Scientist: The target is bacterial ribosome-binding factor A: MGMTQAEALAERLKQEAKRLYAPVLIRVSLEAYPNDDGADIYIYAPKKFSDMLLSKLKIAREQFLKTAKVDKDKLRIFMEDAENMSPELKERLMAEQPKE

The starting design is an antibody Fv: VH: QVQLVQSGAEVKKPGSSVKVSCKASGGTFSSSLFSWVRQAPGQGLEWMGWIIPILGTTNYAQKFQGRVIITADESSNTAYMELNSLKSEDTAVYYCAKGYYNPRKNRYLLDLPPLDIWGQGTMVTVSS VL: DIVLTQTPLSLPVSLGDQASISCRSSQSLSGYNSAGLPHWYLQKPGQSPKLLIYKISRRASGVPDRFSGSGSGTDFTLKISRVEAEDLGVYFCSQVNLDGRFTFGAGTKLELK

Folding the sequences together gives this model.
């Protein structure tokens, strides 16, 4: 079973976020219901980068949605201050990132 | 169509135990998180615990830890909740409910599903 | 532990009214370690609860578009644009912690004046 369109777009946004701010931590939550297509992308970065990063990612999402013809509501971006993460969440996301 | 059918009402004495069954039909039992939620008369919803059969893992609310046992039998597509050392305040309707769980989509403890299918409820009355 | 506080506890309405129900969490749901954004359930009189809205604003299958959810951080809202008789009942918000524990708000009873 292959990757859904929303999942593929979420991965592209994840790659773009890492390109814009390499230390970023990212959580992707896929739509739970069978046959539904959607993804929520949580971007964890220092507060001082939040506005710039969110602005650029919204532009990238707009372009990705146009080329994929997927509804805007299917791909949601949540910008979060990394300093407000619980230690448990931060540890889990860092363990899933490739080491530099 | 997915349905959850629970065992019938029970009347129990204080200090005894109850085991409520929840049979799933019309769906994939292994692609599920099964949760137990109770509701005392005139009260709100109180989460008790869940099981994820494909992982073989359970999680219990702190209030029920040590008194509740949640199990699953994949051969019969049935989840069970056993509550021990019953007290009169345990009088409630006990619901089983499920959410879709697929390890490819649902990362354990990061992506737990909402409860989209509910059983009809089982009234358990604890009286002397 | 995350506590969900619903207001109002009782919401009397006339059919056709707009209704708004609030759910406030004791900690930010998007930034803390929540496994999920909040969900909304409706329990009609004499029935089991049913999923209405999940992850703030996504409607469950078969839920009419007069239901909408919004919010962020600690403040979340369920709105009904025009209340119908089948909308009467108790609305519960819910969330799941990173340790996998579910919590429910106390409920908001939507009832006729």

How does it sit?

Colleague: Every structure and outcome here is a model's prediction, with no binding measured. Numbering is sequential along each chain. The third heavy loop reaches target S29, A32 to P34, and the helix carrying R92 and E96. The light chain covers target strand residues Y42, F78 and E80, while its second loop meets a charged patch of E31, D40 and R76.

Scientist: What does R to E at light position 58 do?

Colleague: The modelled interface deteriorates sharply. Light R58 forms salt bridges with target E31 and D40 and hydrogen-bonds to the D73 backbone. The variant cannot be placed reliably, but glutamate probably repels those acids, outweighing any attraction to target R76.

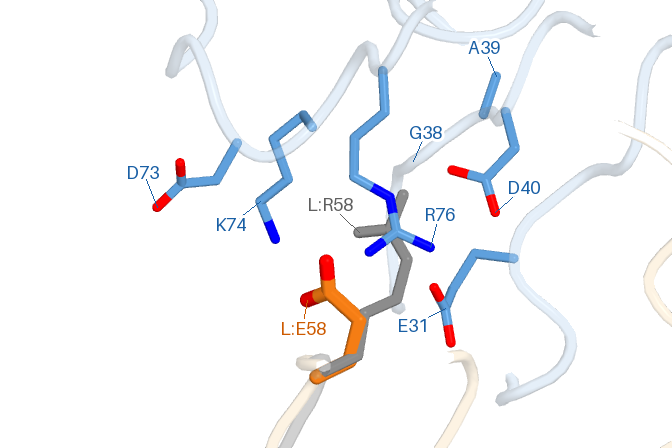
R to E at light 58, overlaid on the earlier pose near target E31, D40 and R76, with the old side chain gray, the new orange and target residues blue. These views use one predicted model apiece and draw its polar contacts as dashes; only those that persist from model to model count as bonds in the text.

Scientist: And L to K at heavy position 110?

Colleague: It is predicted to be tolerated, without benefit. Leucine rests against target R92, whereas lysine sits near the similarly charged R27 in a shifted pose. Heavy D111 gains a salt bridge to target R27, but hydrogen bonds to target S29 and E80 disappear, so the changes may cancel.

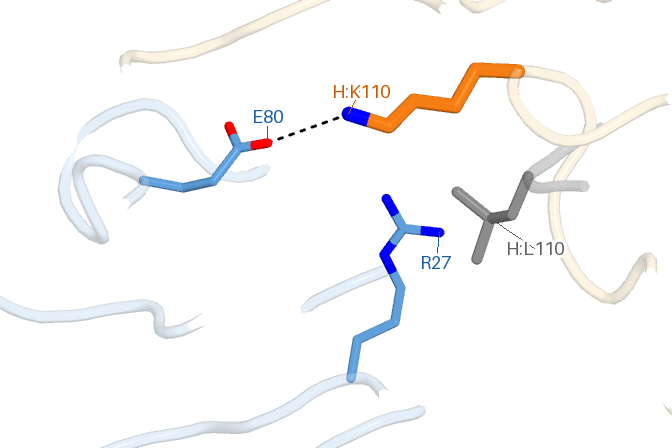
L to K at heavy 110 near target R27 and E80, with the old binder overlaid on the new pose.

Scientist: What about L to I at heavy 110, K to L at light 55 and L to I at light 98 together?

Colleague: The computed effect is neutral, so the starting design stays. Heavy 110 moves from target R92 to R27. Light 55 loses its hydrogen bond to the target L30 backbone, and light 98 loosens its contact with target E88 and L89. New contacts from heavy Y108 and D111 may compensate.

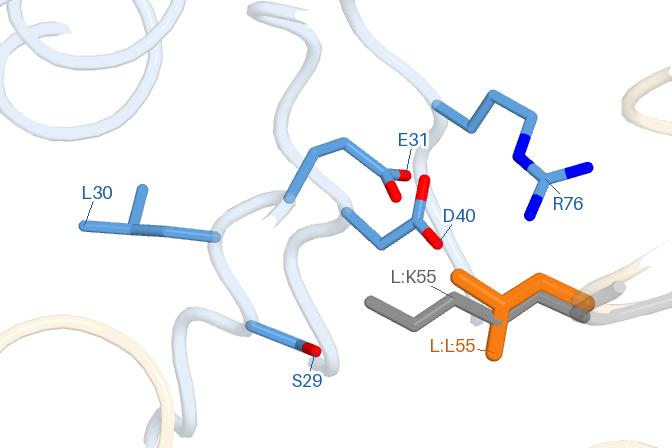
K to L at light 55, beside target L30, E31 and R76.

Scientist: Suppose we combine Y to R at heavy 108, L to M at light 37 and Y to V at light 54?

Colleague: That is a predicted loss. Heavy 108 trades a backbone hydrogen bond to target R92 for a salt bridge with E96, and light 37 still touches target Y42 and F78. Light V54 loses tyrosine's contacts with target E31 and Y33, a plausible cause, though it isn't isolated.

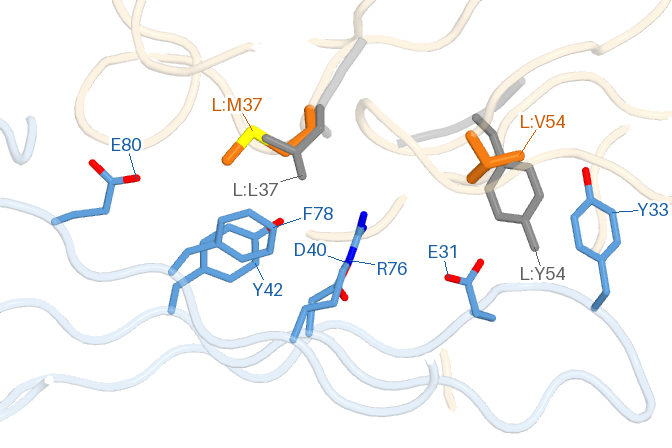
L to M at light 37 and Y to V at light 54, with target E31, Y33, Y42 and F78.

Scientist: How does D to W at heavy position 116 fare?

Colleague: The modelled interface improves, making this the best design so far. Both residues lie against target Y33, but a broad indole probably suits that aromatic ring better than a carboxylate does. Light Y54 also switches its hydrogen bond from target E31 to D36.

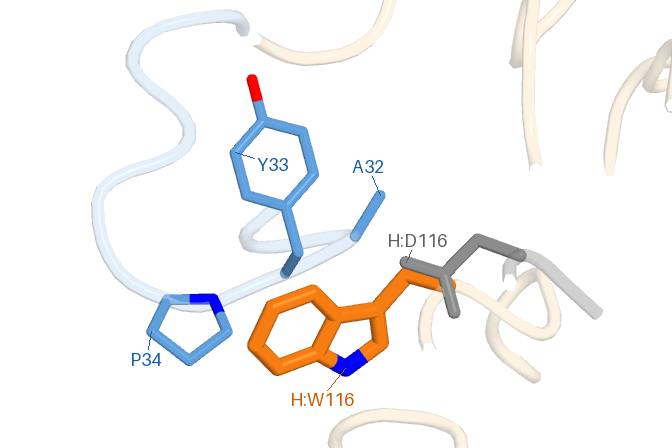
D to W at heavy 116, beside target A32, Y33 and P34.

Scientist: And D to G at heavy position 111?

Colleague: This variant is less likely to bind, by the model. Aspartate touches and hydrogen-bonds to target S29, while glycine makes no lasting contact and may also loosen the loop.

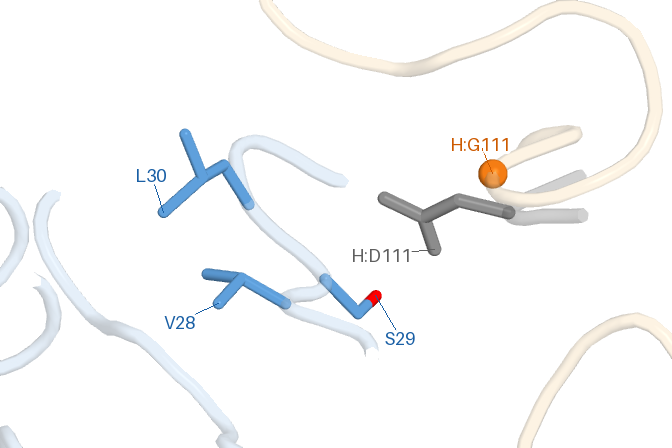
D to G at heavy 111, with target V28, S29 and L30.

Scientist: What happens with N to F at heavy position 106?

Colleague: It is computed to be unfavorable. Asparagine has no stable target partner, and phenylalanine reaches target L30. That added contact doesn't explain the loss.

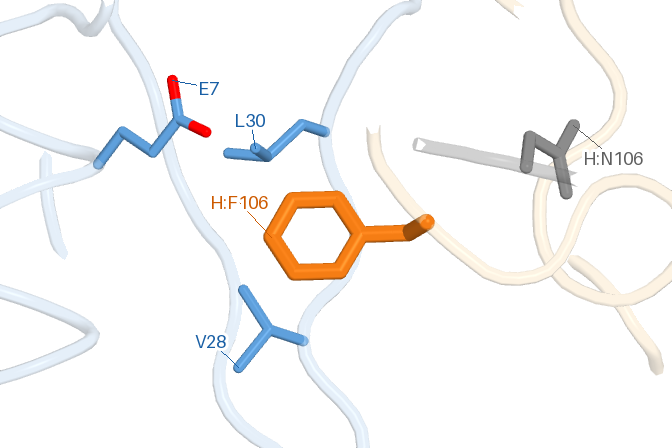
N to F at heavy 106 near target E7, V28 and L30, with the old binder overlaid on the new pose.

Scientist: Take K to R at heavy 105, L to P at heavy 109 and R to Q at light 101. What follows?

Colleague: A predicted gain, and all three carry forward. Lysine at heavy 105 touches target L30. Arginine keeps that contact, pairs with target E7 and hydrogen-bonds to the E31 backbone, as suits a group with several donors. Heavy 109 only grazes target R92 either way, and light 101 has no persistent contact. Light K55 gains a salt bridge with target D40. This variant alone cannot apportion the credit.

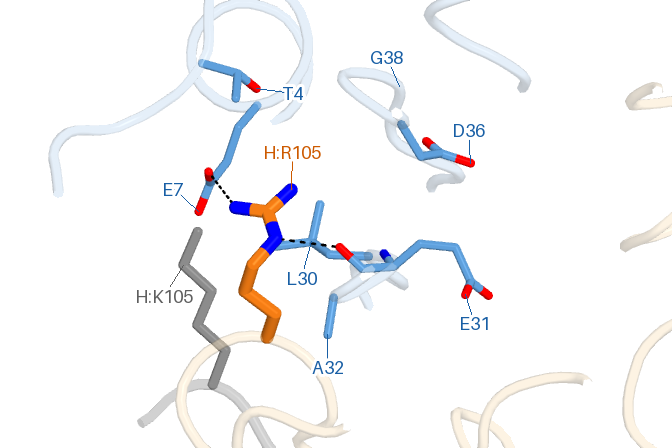
K to R at heavy 105 near target E7, L30 and E31, with the old binder overlaid on the new pose.

Scientist: What about L to M at heavy position 110?

Colleague: It is predicted to be advantageous and joins the best design so far. Leucine by now lies against target R27, and methionine touches both R27 and L89. Its flexible, unbranched chain probably spans them without bringing lysine's positive charge.

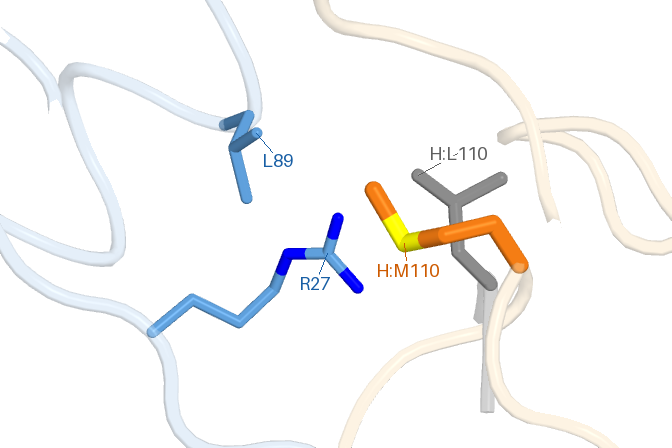
L to M at heavy 110, with target R27 and L89.

Scientist: And Y to H at heavy position 100?

Colleague: The modelled interface deteriorates. Tyrosine covers target A32, Y33 and P34, whereas the smaller histidine just brushes A32. Heavy W116 also loses target Y33, and light K55 its bridge to target D40, suggesting that tyrosine supports other contacts.

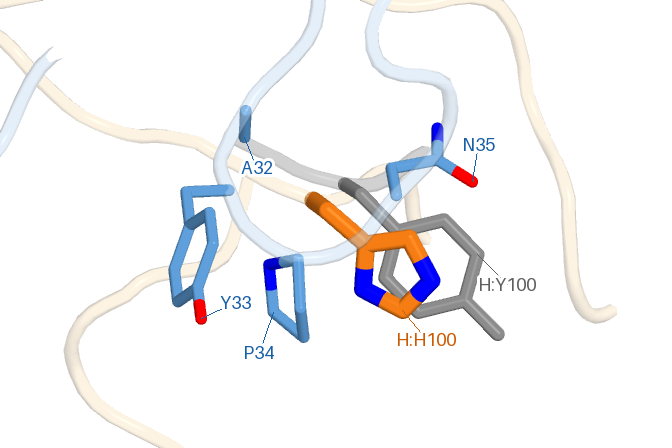
Y to H at heavy 100, beside target A32, Y33 and P34.

Scientist: How about Y to M at that position?

Colleague: That too is a predicted loss. Methionine retains target Y33 and P34 but misses A32. Although other binder residues gain contacts on this loop, tyrosine's broad ring seems to fit it better.

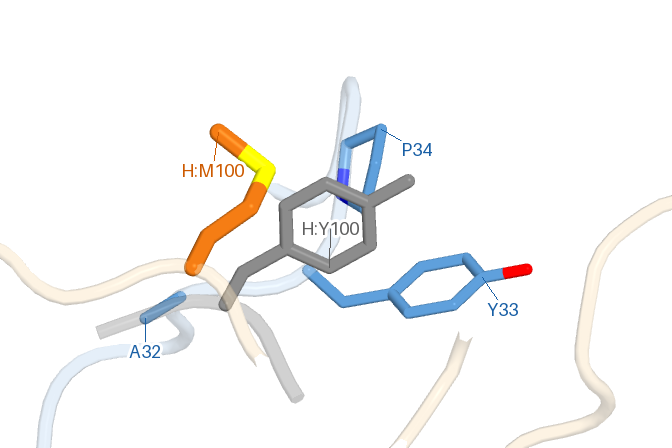
Y to M at heavy 100, beside target A32, Y33 and P34.

Scientist: What comes of R to I at heavy 105, R to E at heavy 107 and Y to R at light 32?

Colleague: Together they are predicted to be severely damaging. They remove the arginines that pair with target E7 and E96, and replace a tyrosine whose backbone bonds to target E80. Glutamate might repel E96, but there is no trustworthy pose, and the three effects can't be separated.

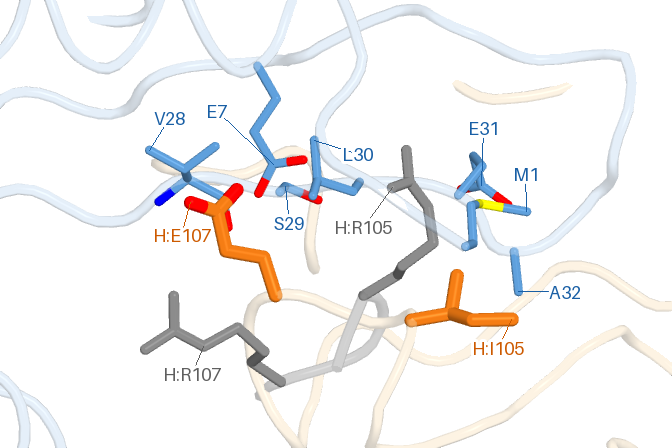
R to I at heavy 105 and R to E at heavy 107, overlaid on the earlier pose with target E7, L30 and E31.

Scientist: And W to D at heavy position 116?

Colleague: The reversal is computed to be unfavorable. Aspartate still touches target Y33, and light Y54 gains contact there too. This supports the inference that the kind of surface meeting Y33 matters.

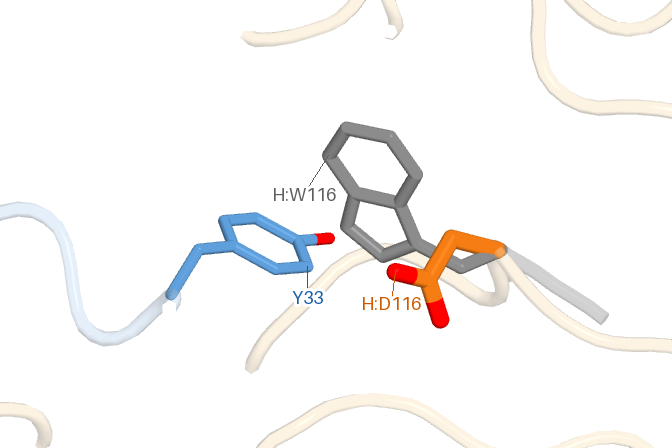
W to D at heavy 116, beside target Y33.

Scientist: What about Y to N at heavy 101, R to P at heavy 107 and M to Y at heavy 110?

Colleague: By the model, binding becomes less likely. Heavy 101 loses a glancing contact with target A32. Heavy Y110 keeps target R27 and L89 and adds R92 and a hydrogen bond to E96. However, heavy P107 loses both the salt bridge to target E96 and the backbone bond to R92. Proline lacks a charge and an amide hydrogen, so it is a suspect, though not an isolated one.

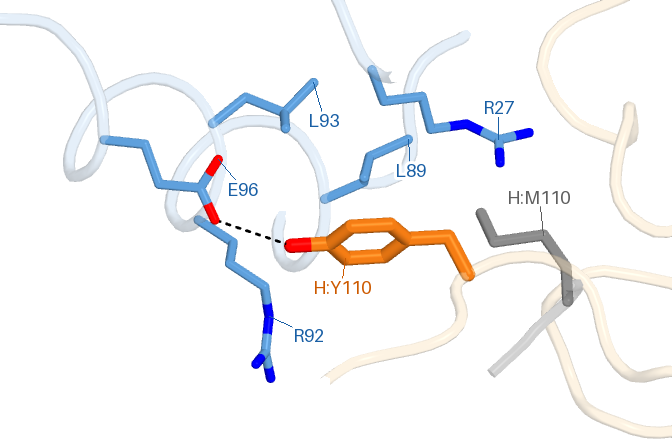
M to Y at heavy 110, with target R27, L89, R92 and E96.

Scientist: And P to L at heavy position 109?

Colleague: The predicted loss is large. Proline only skims target R92 and leucine has no consistent contact, so contacts don't explain it. Proline may hold the loop in a useful shape, and may have contributed when it arrived alongside heavy R105.

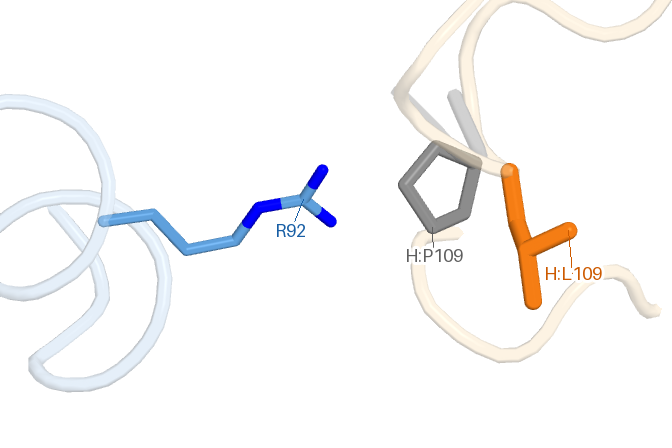
P to L at heavy 109, near target R92.

Scientist: Which design is best overall?

Colleague: The one with heavy R105, P109, M110 and W116, plus light Q101. Its interface is confidently modelled and shows a large predicted gain over the start: VH: QVQLVQSGAEVKKPGSSVKVSCKASGGTFSSSLFSWVRQAPGQGLEWMGWIIPILGTTNYAQKFQGRVIITADESSNTAYMELNSLKSEDTAVYYCAKGYYNPRRNRYPMDLPPLWIWGQGTMVTVSS VL: DIVLTQTPLSLPVSLGDQASISCRSSQSLSGYNSAGLPHWYLQKPGQSPKLLIYKISRRASGVPDRFSGSGSGTDFTLKISRVEAEDLGVYFCSQVNLDGQFTFGAGTKLELK

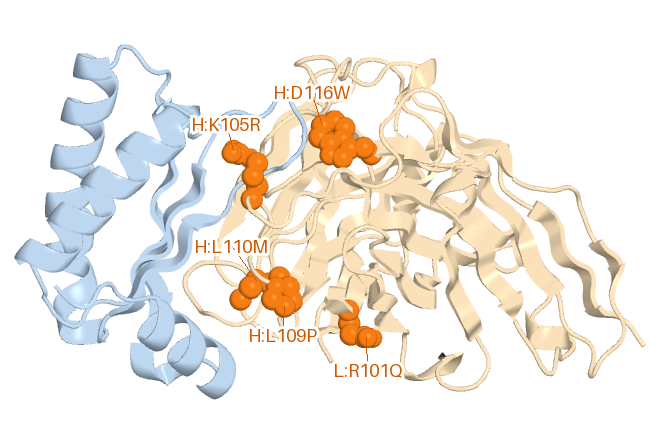
The final complex, with the target pale blue, the binder pale orange and side chains that differ from the start as orange spheres.

Scientist: So what does this target want from a binder?

Colleague: The predictions favor positive side chains facing its acids: heavy R105 at target E7, heavy R107 at E96, and light K55 and R58 around D40. They favor large aromatics at heavy 100 and 116 against the target's Y33 loop, methionine at heavy 110 between target R27 and L89, and aspartate at heavy 111 for target R27 and S29. Proline is strongly preferred to leucine at heavy 109, despite scant contact. Heavy Y108 on the target helix, light L37 on target F78 and light Y54 near target E31 and D36 also contribute contacts, though none is varied alone.

The predictions argue against an acid at light 58, smaller side chains at heavy 100, 111 or 116, and phenylalanine at heavy 106, where an extra contact comes with a poorer modelled interface.